Side-chain swaps in a minibinder against a cyanobacterial Mrr domain protein

Covering a nonpolar surface ringed by charges poses a chemical problem: a binder must displace water from the oily patch without leaving the surrounding polar groups short of partners. Such a site was addressed here on a restriction endonuclease type IV Mrr domain-containing protein from Cyanophyceae, using a 63-residue helical minibinder. All structures and statements about binding were computed, and none was tested by experiment.

Target sequence: MSISDDEIVKDYFEAYEKLKERGIKLTSYLYKADIRISEYLDKLNELSQKEKLTKQEIQQAGKLLEQIVVLVFKGLKGVQSIKSFQSAGPQYDLLVSGHDFEWQEVSDALYLKRNQRDIVIEAKATKAPLPHKQFARLCSIMEDNLIYAGLGIFVTLNGATGFPKRNSKERQRKVSDCRLQQIIFHARTNKIIIVLDKEDLFELSKNGTLIELLIRKIKDLSELSGLPTASVENWQEDVDLPPHLQSLYESNS

Starting binder: MSEWEEVYREGERVLRFLIEKGVDPFDNDYMLLRILIRRLREEGPPAIPFLRFFIERLIEKYR

Modelled complex:
Amino acid sequence: MSISDDEIVKDYFEAYEKLKERGIKLTSYLYKADIRISEYLDKLNELSQKEKLTKQEIQQAGKLLEQIVVLVFKGLKGVQSIKSFQSAGPQYDLLVSGHDFEWQEVSDALYLKRNQRDIVIEAKATKAPLPHKQFARLCSIMEDNLIYAGLGIFVTLNGATGFPKRNSKERQRKVSDCRLQQIIFHARTNKIIIVLDKEDLFELSKNGTLIELLIRKIKDLSELSGLPTASVENWQEDVDLPPHLQSLYESNS
Amino acid sequence: MSEWEEVYREGERVLRFLIEKGVDPFDNDYMLLRILIRRLREEGPPAIPFLRFFIERLIEKYR
């Protein structure tokens, strides 16, 4: 005699209620930050503050960021492997995957499809913001080689071109460069690419909130791509059409 | 309308209702509801009992 659907459902929610009784946030259950992240990030920050780096210092910054990436992403619950590999196309730094129930919950929380639960990460420890060519390259890798990767993450020092500046009060900007590619790629493929900068990494190291950080980045993208979600109403800003387009829209012929 | 579509739409409605009630998007109830809605979309009818049960509990809790 098989277990009834009612029993299976009740058992599932008993586990959920235990988390609530203990005051454990689901996002804190699904992710635990490694305490070493802050130390490595401080070292990287010291290097990033210099006007000029020696060749050895450039290599060190890259290695530190790769180490930070491993420390950050290993804390996701249900991670089975973190791998680095090179394909016939451009190299990428890490592939993160899992297959158990806990990984399913992590990937569902991050808006990933059942058949696209892998995460690919590329680390760029350069002073220049990520240019659109490198962004487009990851789009191609995710479409052609890493078909089961639904989330791509650039981990950078200074973000990517076309993204709004942090702390800008005047946030009405044209969507361009990497930001435009991000939106088009998501609309075309349902795959997600986001960009983390150094300040995002400091927030993460202080608060231990990788899943919340990623959700915020993903929701910002979903809002701009026009995908419907009731959850974004309070987080969006209305933008009027430019005057010349508004005039055309309102005119009758 | 199929049972799947009815439960899916009810889940989305309750999600908006939680926002209107001031529930934090990172509250466990909001997060789990969102996960279950997504699971229904991806897996279909086998996920219905989980989402329906949780919808009923949330409506009772936040009315």

Each candidate was made from the best design so far, initially the starting binder, and compared with it. Swaps always refer to binder residues.

(1) In E43K+F54L, the original glutamate had hydrogen-bonded to target Q104, and the phenylalanine had rested against target F13 and Y16. In summary, the pair was a large predicted setback. No reliable bound arrangement emerged, so the charge reversal and the loss of the ring could not be told apart as causes.

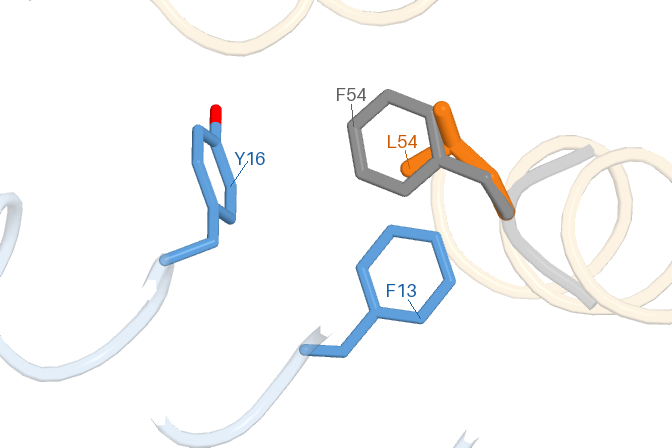
F54L laid onto the earlier design's pose near target F13 and Y16, with the old side chain gray, the new one orange and target residues blue. Dashes in these pictures mark polar contacts in a single prediction; the description keeps to bonds found in a majority of the models.

(2) L32P+R39M replaced a leucine lying against target Y12, F13 and Y16 and an arginine salt-bridged to target D108. The model suggested that affinity ended far lower than before, and the binder could not be placed with confidence. Proline may have disrupted helix 2, and methionine could not keep the ion pair, but neither swap was tested alone.

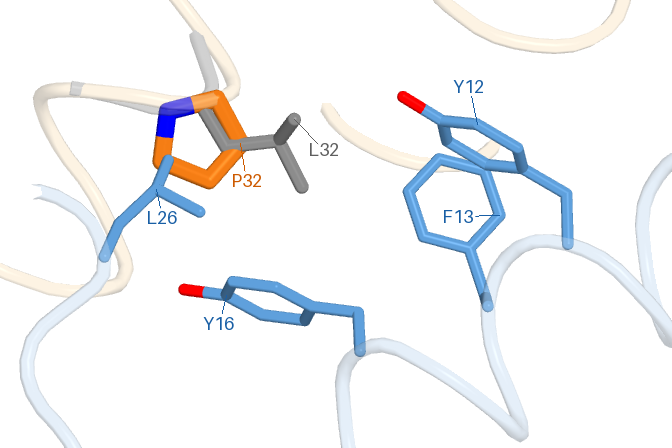
L32P laid onto the earlier design's pose, beside target Y12, F13, Y16 and L26.

(3) L32V+R34M changed the same leucine and an arginine that hydrogen-bonded to target Y111 and the A109 backbone. The pair likely left complex formation about unaffected. The pose shifted, with V32 retaining only target Y16 and M34 only Y111. A new contact between binder M31 and target A109 may have offset some of the loss.

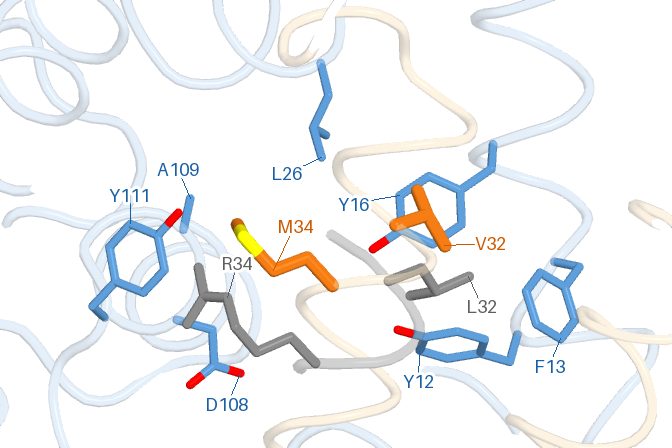
L32V+R34M with target Y12, F13, Y16, A109 and Y111.

(4) F53R exchanged a helix 3 ring that contacted target V9 and F13. With this swap in the binder, predicted affinity held. The arginine found no lasting partner, and binder F50 and F54 lost target I8 and F13, respectively. The contacts did not explain this tolerance.

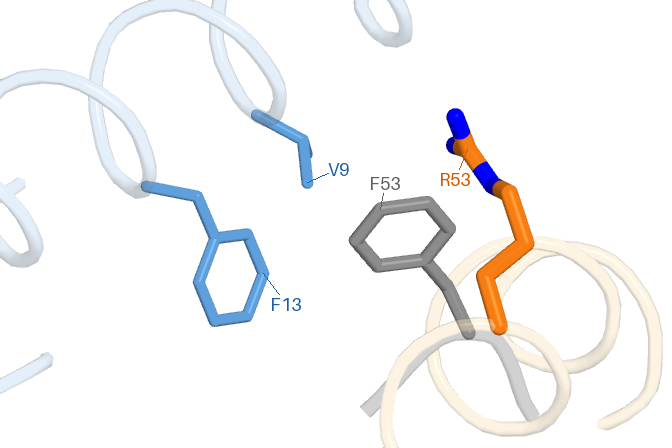
F53R beside target V9 and F13.

(5) F53V replaced the same ring, still against target V9 and F13. The predicted result was a setback, with no dependable pose. Since arginine had been tolerated, loss of the ring was an insufficient explanation. Valine, short and β-branched, may have suited the helix less well than either longer side chain.

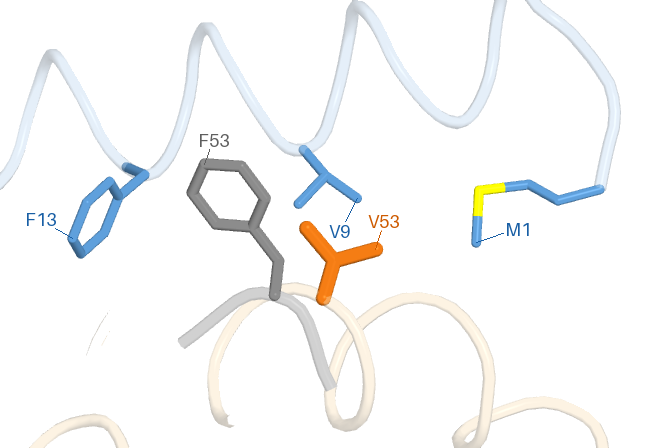
F53V near target M1, V9 and F13.

(6) L36F+R38Y altered a leucine touching target Y12 and F13 and an arginine lying along target D108, Y111 and L112. The model put affinity about where it had been. Both new rings kept their predecessors' partners, including hydrogen bonds from position 38 to the target backbone. There appeared to be room for aromatic groups, but no net benefit.

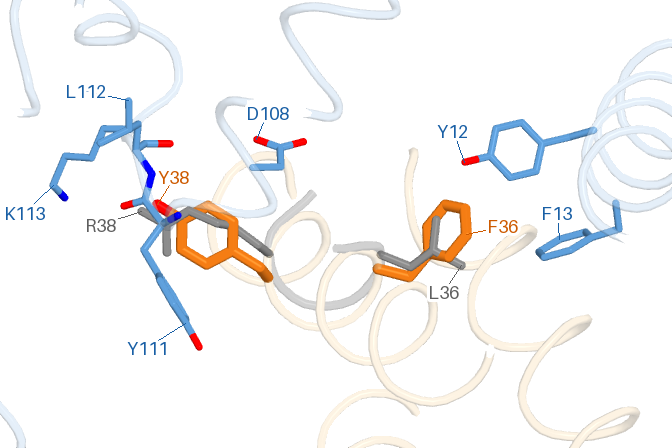
L36F+R38Y with target Y12, F13, D108, Y111 and L112.

(7) E12R+E42N replaced a helix 1 glutamate with no persistent target contact and a helix 2 glutamate that made a backbone hydrogen bond with target R114. The pair likely favored complex formation and was carried forward as the best design so far. R12 formed a salt bridge with target E233. N42 hydrogen-bonded to target D108 and the backbone of L112 and R114, while binder R38 gave up its backbone bonds and binder E43 paired with target R117. An amide, able both to donate and to accept hydrogen bonds, plausibly suited this loop edge, although neither swap was isolated.

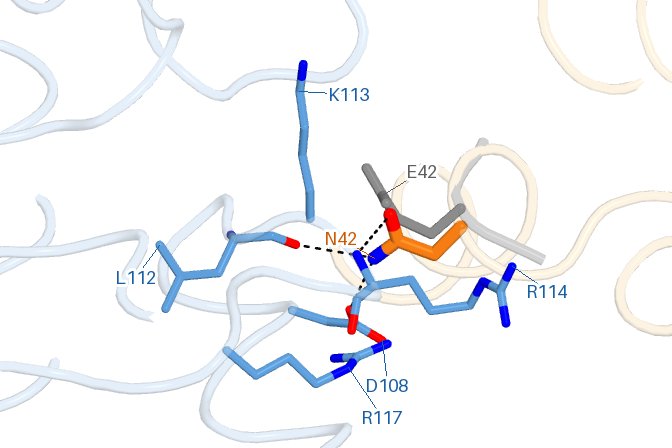
E42N, with the old binder laid onto the new pose, among target D108, L112, K113, R114 and R117.

(8) R12Q+R16K changed the new arginine, which contacted target V232 and E233, and another that had no regular partner. With both swaps in place, computed affinity held. Neither Q12 nor K16 engaged the target consistently. The E233 salt bridge thus seemed dispensable, hinting that N42 had mattered more in the preceding gain.

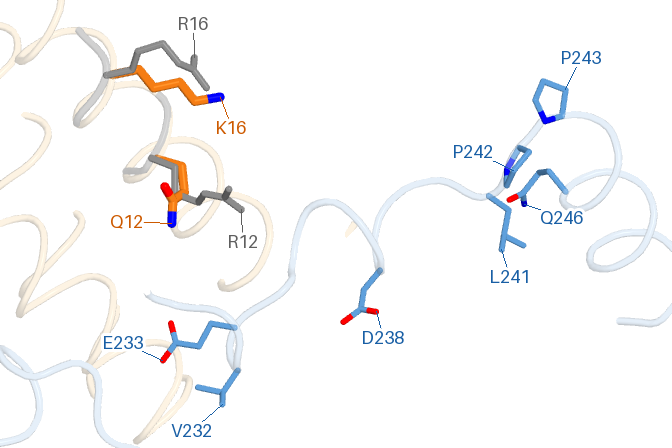
R12Q+R16K near target V232, E233 and D238.

(9) R39W replaced an arginine that now hydrogen-bonded to target Y12, leaned on F101 and formed a salt bridge with E105. This amounted to a large predicted setback. The tryptophan made no sustained contact, the pose moved, and binder R34 lost its hydrogen bonds. A rigid, neutral ring probably could not replace a flexible cation reaching both aromatic and acidic partners.

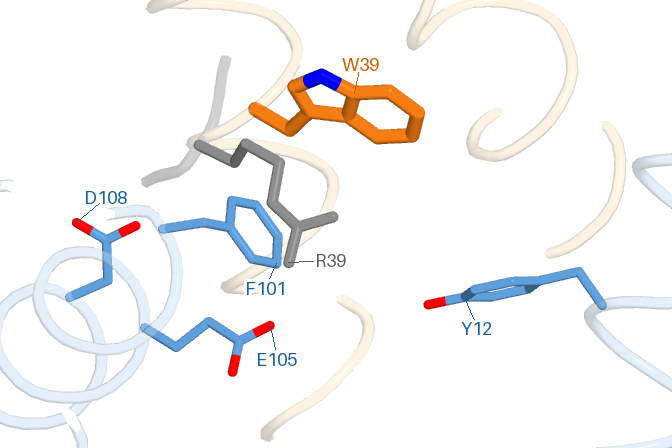
R39W with target Y12, F101, E105 and D108.

(10) R41A shortened an arginine that lay against target W235. The model suggested that affinity stayed about the same. The alanine no longer reached the target, so this peripheral contact had apparently contributed little.

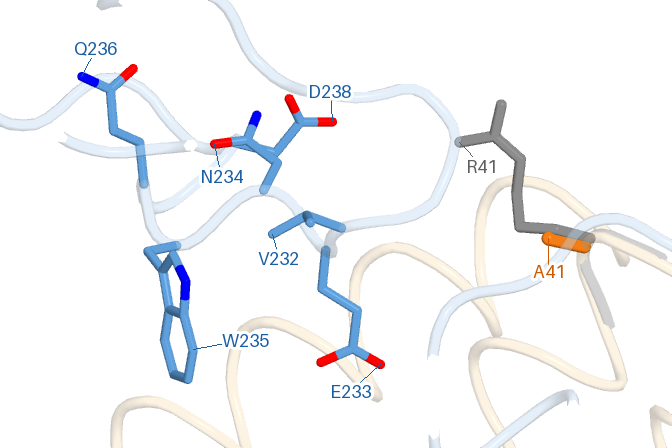
R41A near target E233, N234 and W235.

(11) P25E replaced a loop proline that had no stable contact with the target. The swap likely favored complex formation, and this candidate became the best design so far, retaining E12R+E42N. E25 formed a salt bridge with target K219, and binder E43 gained one with target R114. The gain plausibly came from placing an acid within reach of the lysine, though a more flexible loop may also have helped.

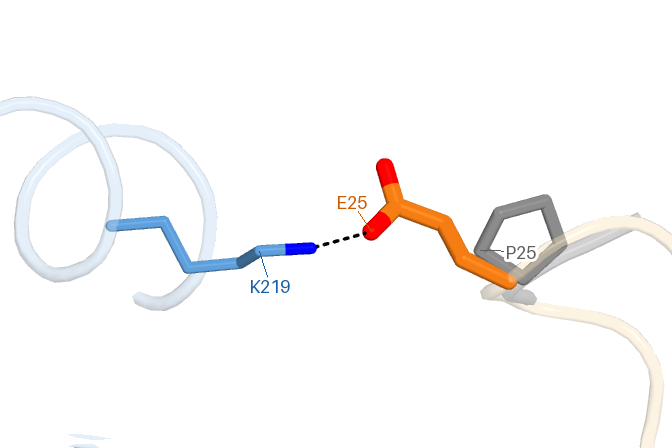
P25E beside target K219.

(12) L32V+R34P changed the leucine, now against target Y12, F13, Y16 and L26, and the arginine contacting target A109 and Y111. On introducing the pair, predicted affinity fell sharply. V32 kept only target Y16, P34 touched target W235 instead of the earlier partners, and binder E43 and R57 each lost a salt bridge. Because L32V had been tolerated alongside R34M, albeit in an earlier background, proline within helix 2 was the likelier cause.

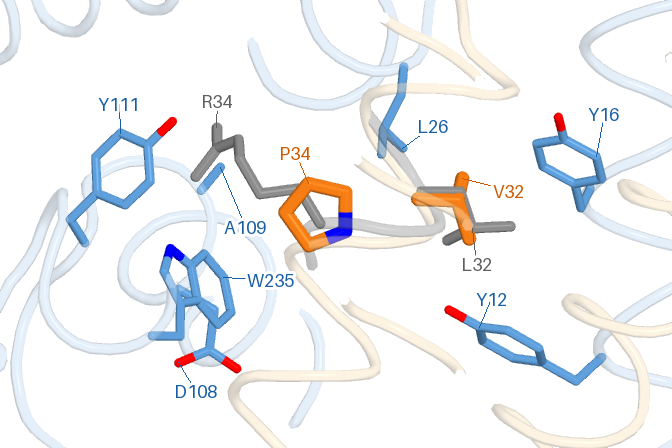
L32V+R34P with target Y12, Y16, A109, Y111 and W235.

(13) F26Q+L32Y replaced a loop phenylalanine resting on target E212, I215 and R216, together with the same leucine. The predicted outcome was a large setback. Q26 only grazed the target, whereas Y32 kept the leucine's partners and added hydrogen bonds to target Y12 and E105. Loss of the ring at position 26 probably contributed, but a cost from the bulkier tyrosine could not be excluded.

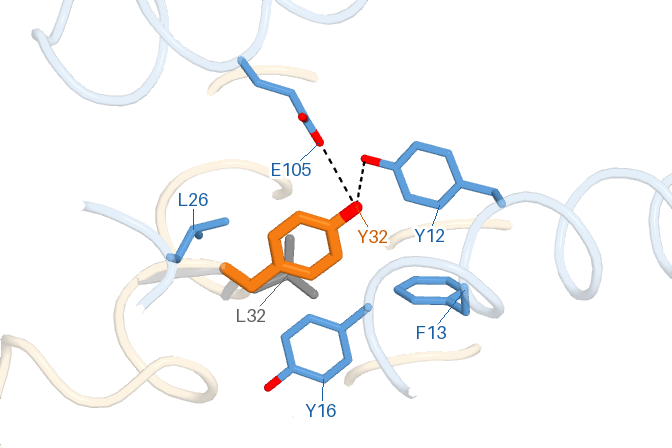
L32Y among target Y12, F13, Y16, L26 and E105.

(14) F26N alone changed the ring that covered target E212, I215 and R216. The model suggested lower affinity than before. The asparagine retained E212 but lost the other partners. As with glutamine, an amide seemed a poor cover for the isoleucine and the aliphatic stem of the arginine.

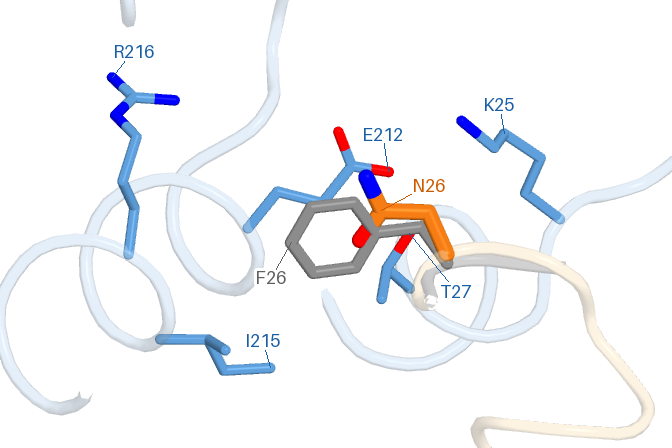
F26N near target E212, I215 and R216.

(15) Y8F+F54H replaced a tyrosine hydrogen-bonded to target N234 and the phenylalanine against target F13 and Y16. The pair likely had little effect on complex formation. F8 merely brushed target E237, and H54 kept F13, while binder R57 moved against target Y16. The hydroxyl appeared expendable, and a smaller polar ring seemed adequate at position 54.

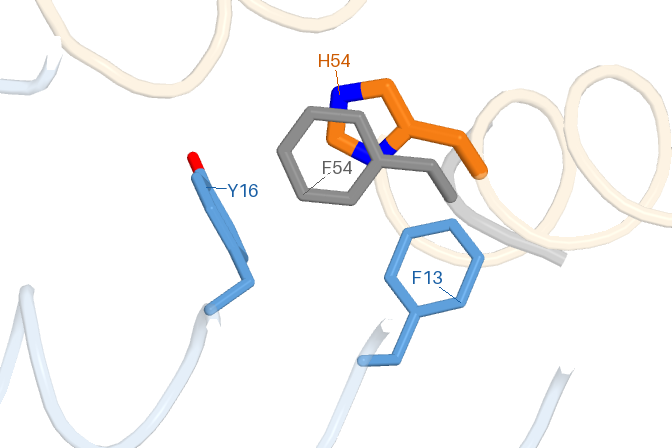
F54H beside target F13 and Y16.

(16) R38V replaced an arginine that by then simply lay against target D108 and Y111. With valine in its place, predicted affinity held. V38 kept both contacts, and binder R41 gained a hydrogen bond to the backbone of target A230. Together with the earlier tyrosine variant, this suggested that position 38 needed no positive charge.

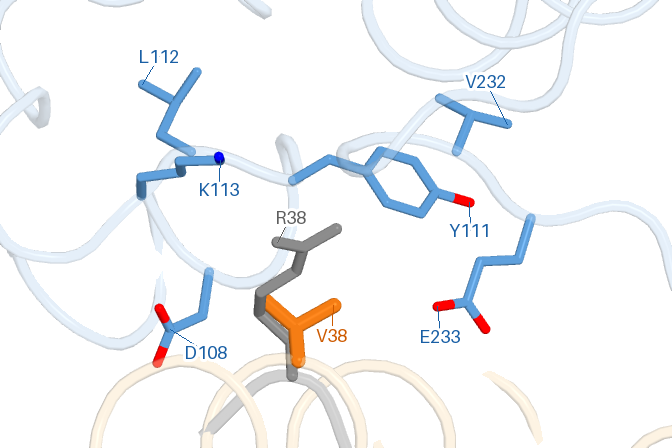
R38V near target D108, Y111 and L112.

The best design overall was candidate 11, carrying E12R+P25E+E42N. It was predicted to be far better than the starting binder, with a confidently modelled interface in which binder R12 paired with target E237.

Final binder: MSEWEEVYREGRRVLRFLIEKGVDEFDNDYMLLRILIRRLRNEGPPAIPFLRFFIERLIEKYR

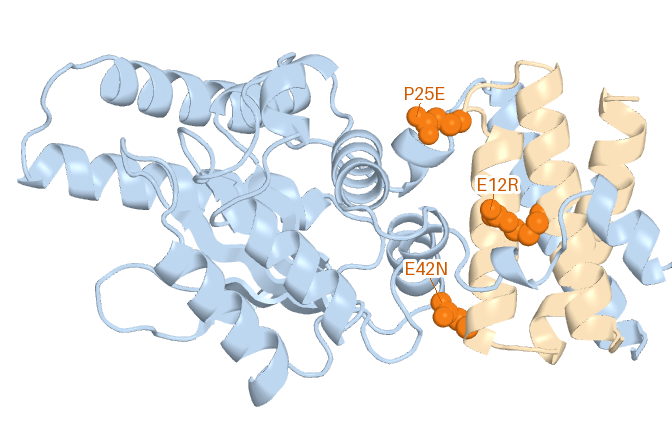
The whole final complex, with the target pale blue, the binder pale orange and side chains that differ from the start as orange spheres.

The predictions favored a nonpolar center with well-matched polar edges. Binder L32, L36, F50, F53 and F54 covered the target patch around V9, Y12, F13 and Y16, although several accepted substitutes. Binder N28 and D29 hydrogen-bonded at target Y16 but were never varied. The clearest preferences were for a large nonpolar side chain at binder position 26 against target I215 and R216, arginine at 39 between target Y12 and E105, and an acid at 25 facing target K219. Asparagine at 42, bonding to target D108 and the adjoining loop, was favored with less certainty. Binder positions 8, 12, 16, 38 and 41 tolerated the changes tried. The predictions argued against amides at 26, tryptophan at 39 and valine at 53 and, on evidence from paired swaps only, against proline within helix 2.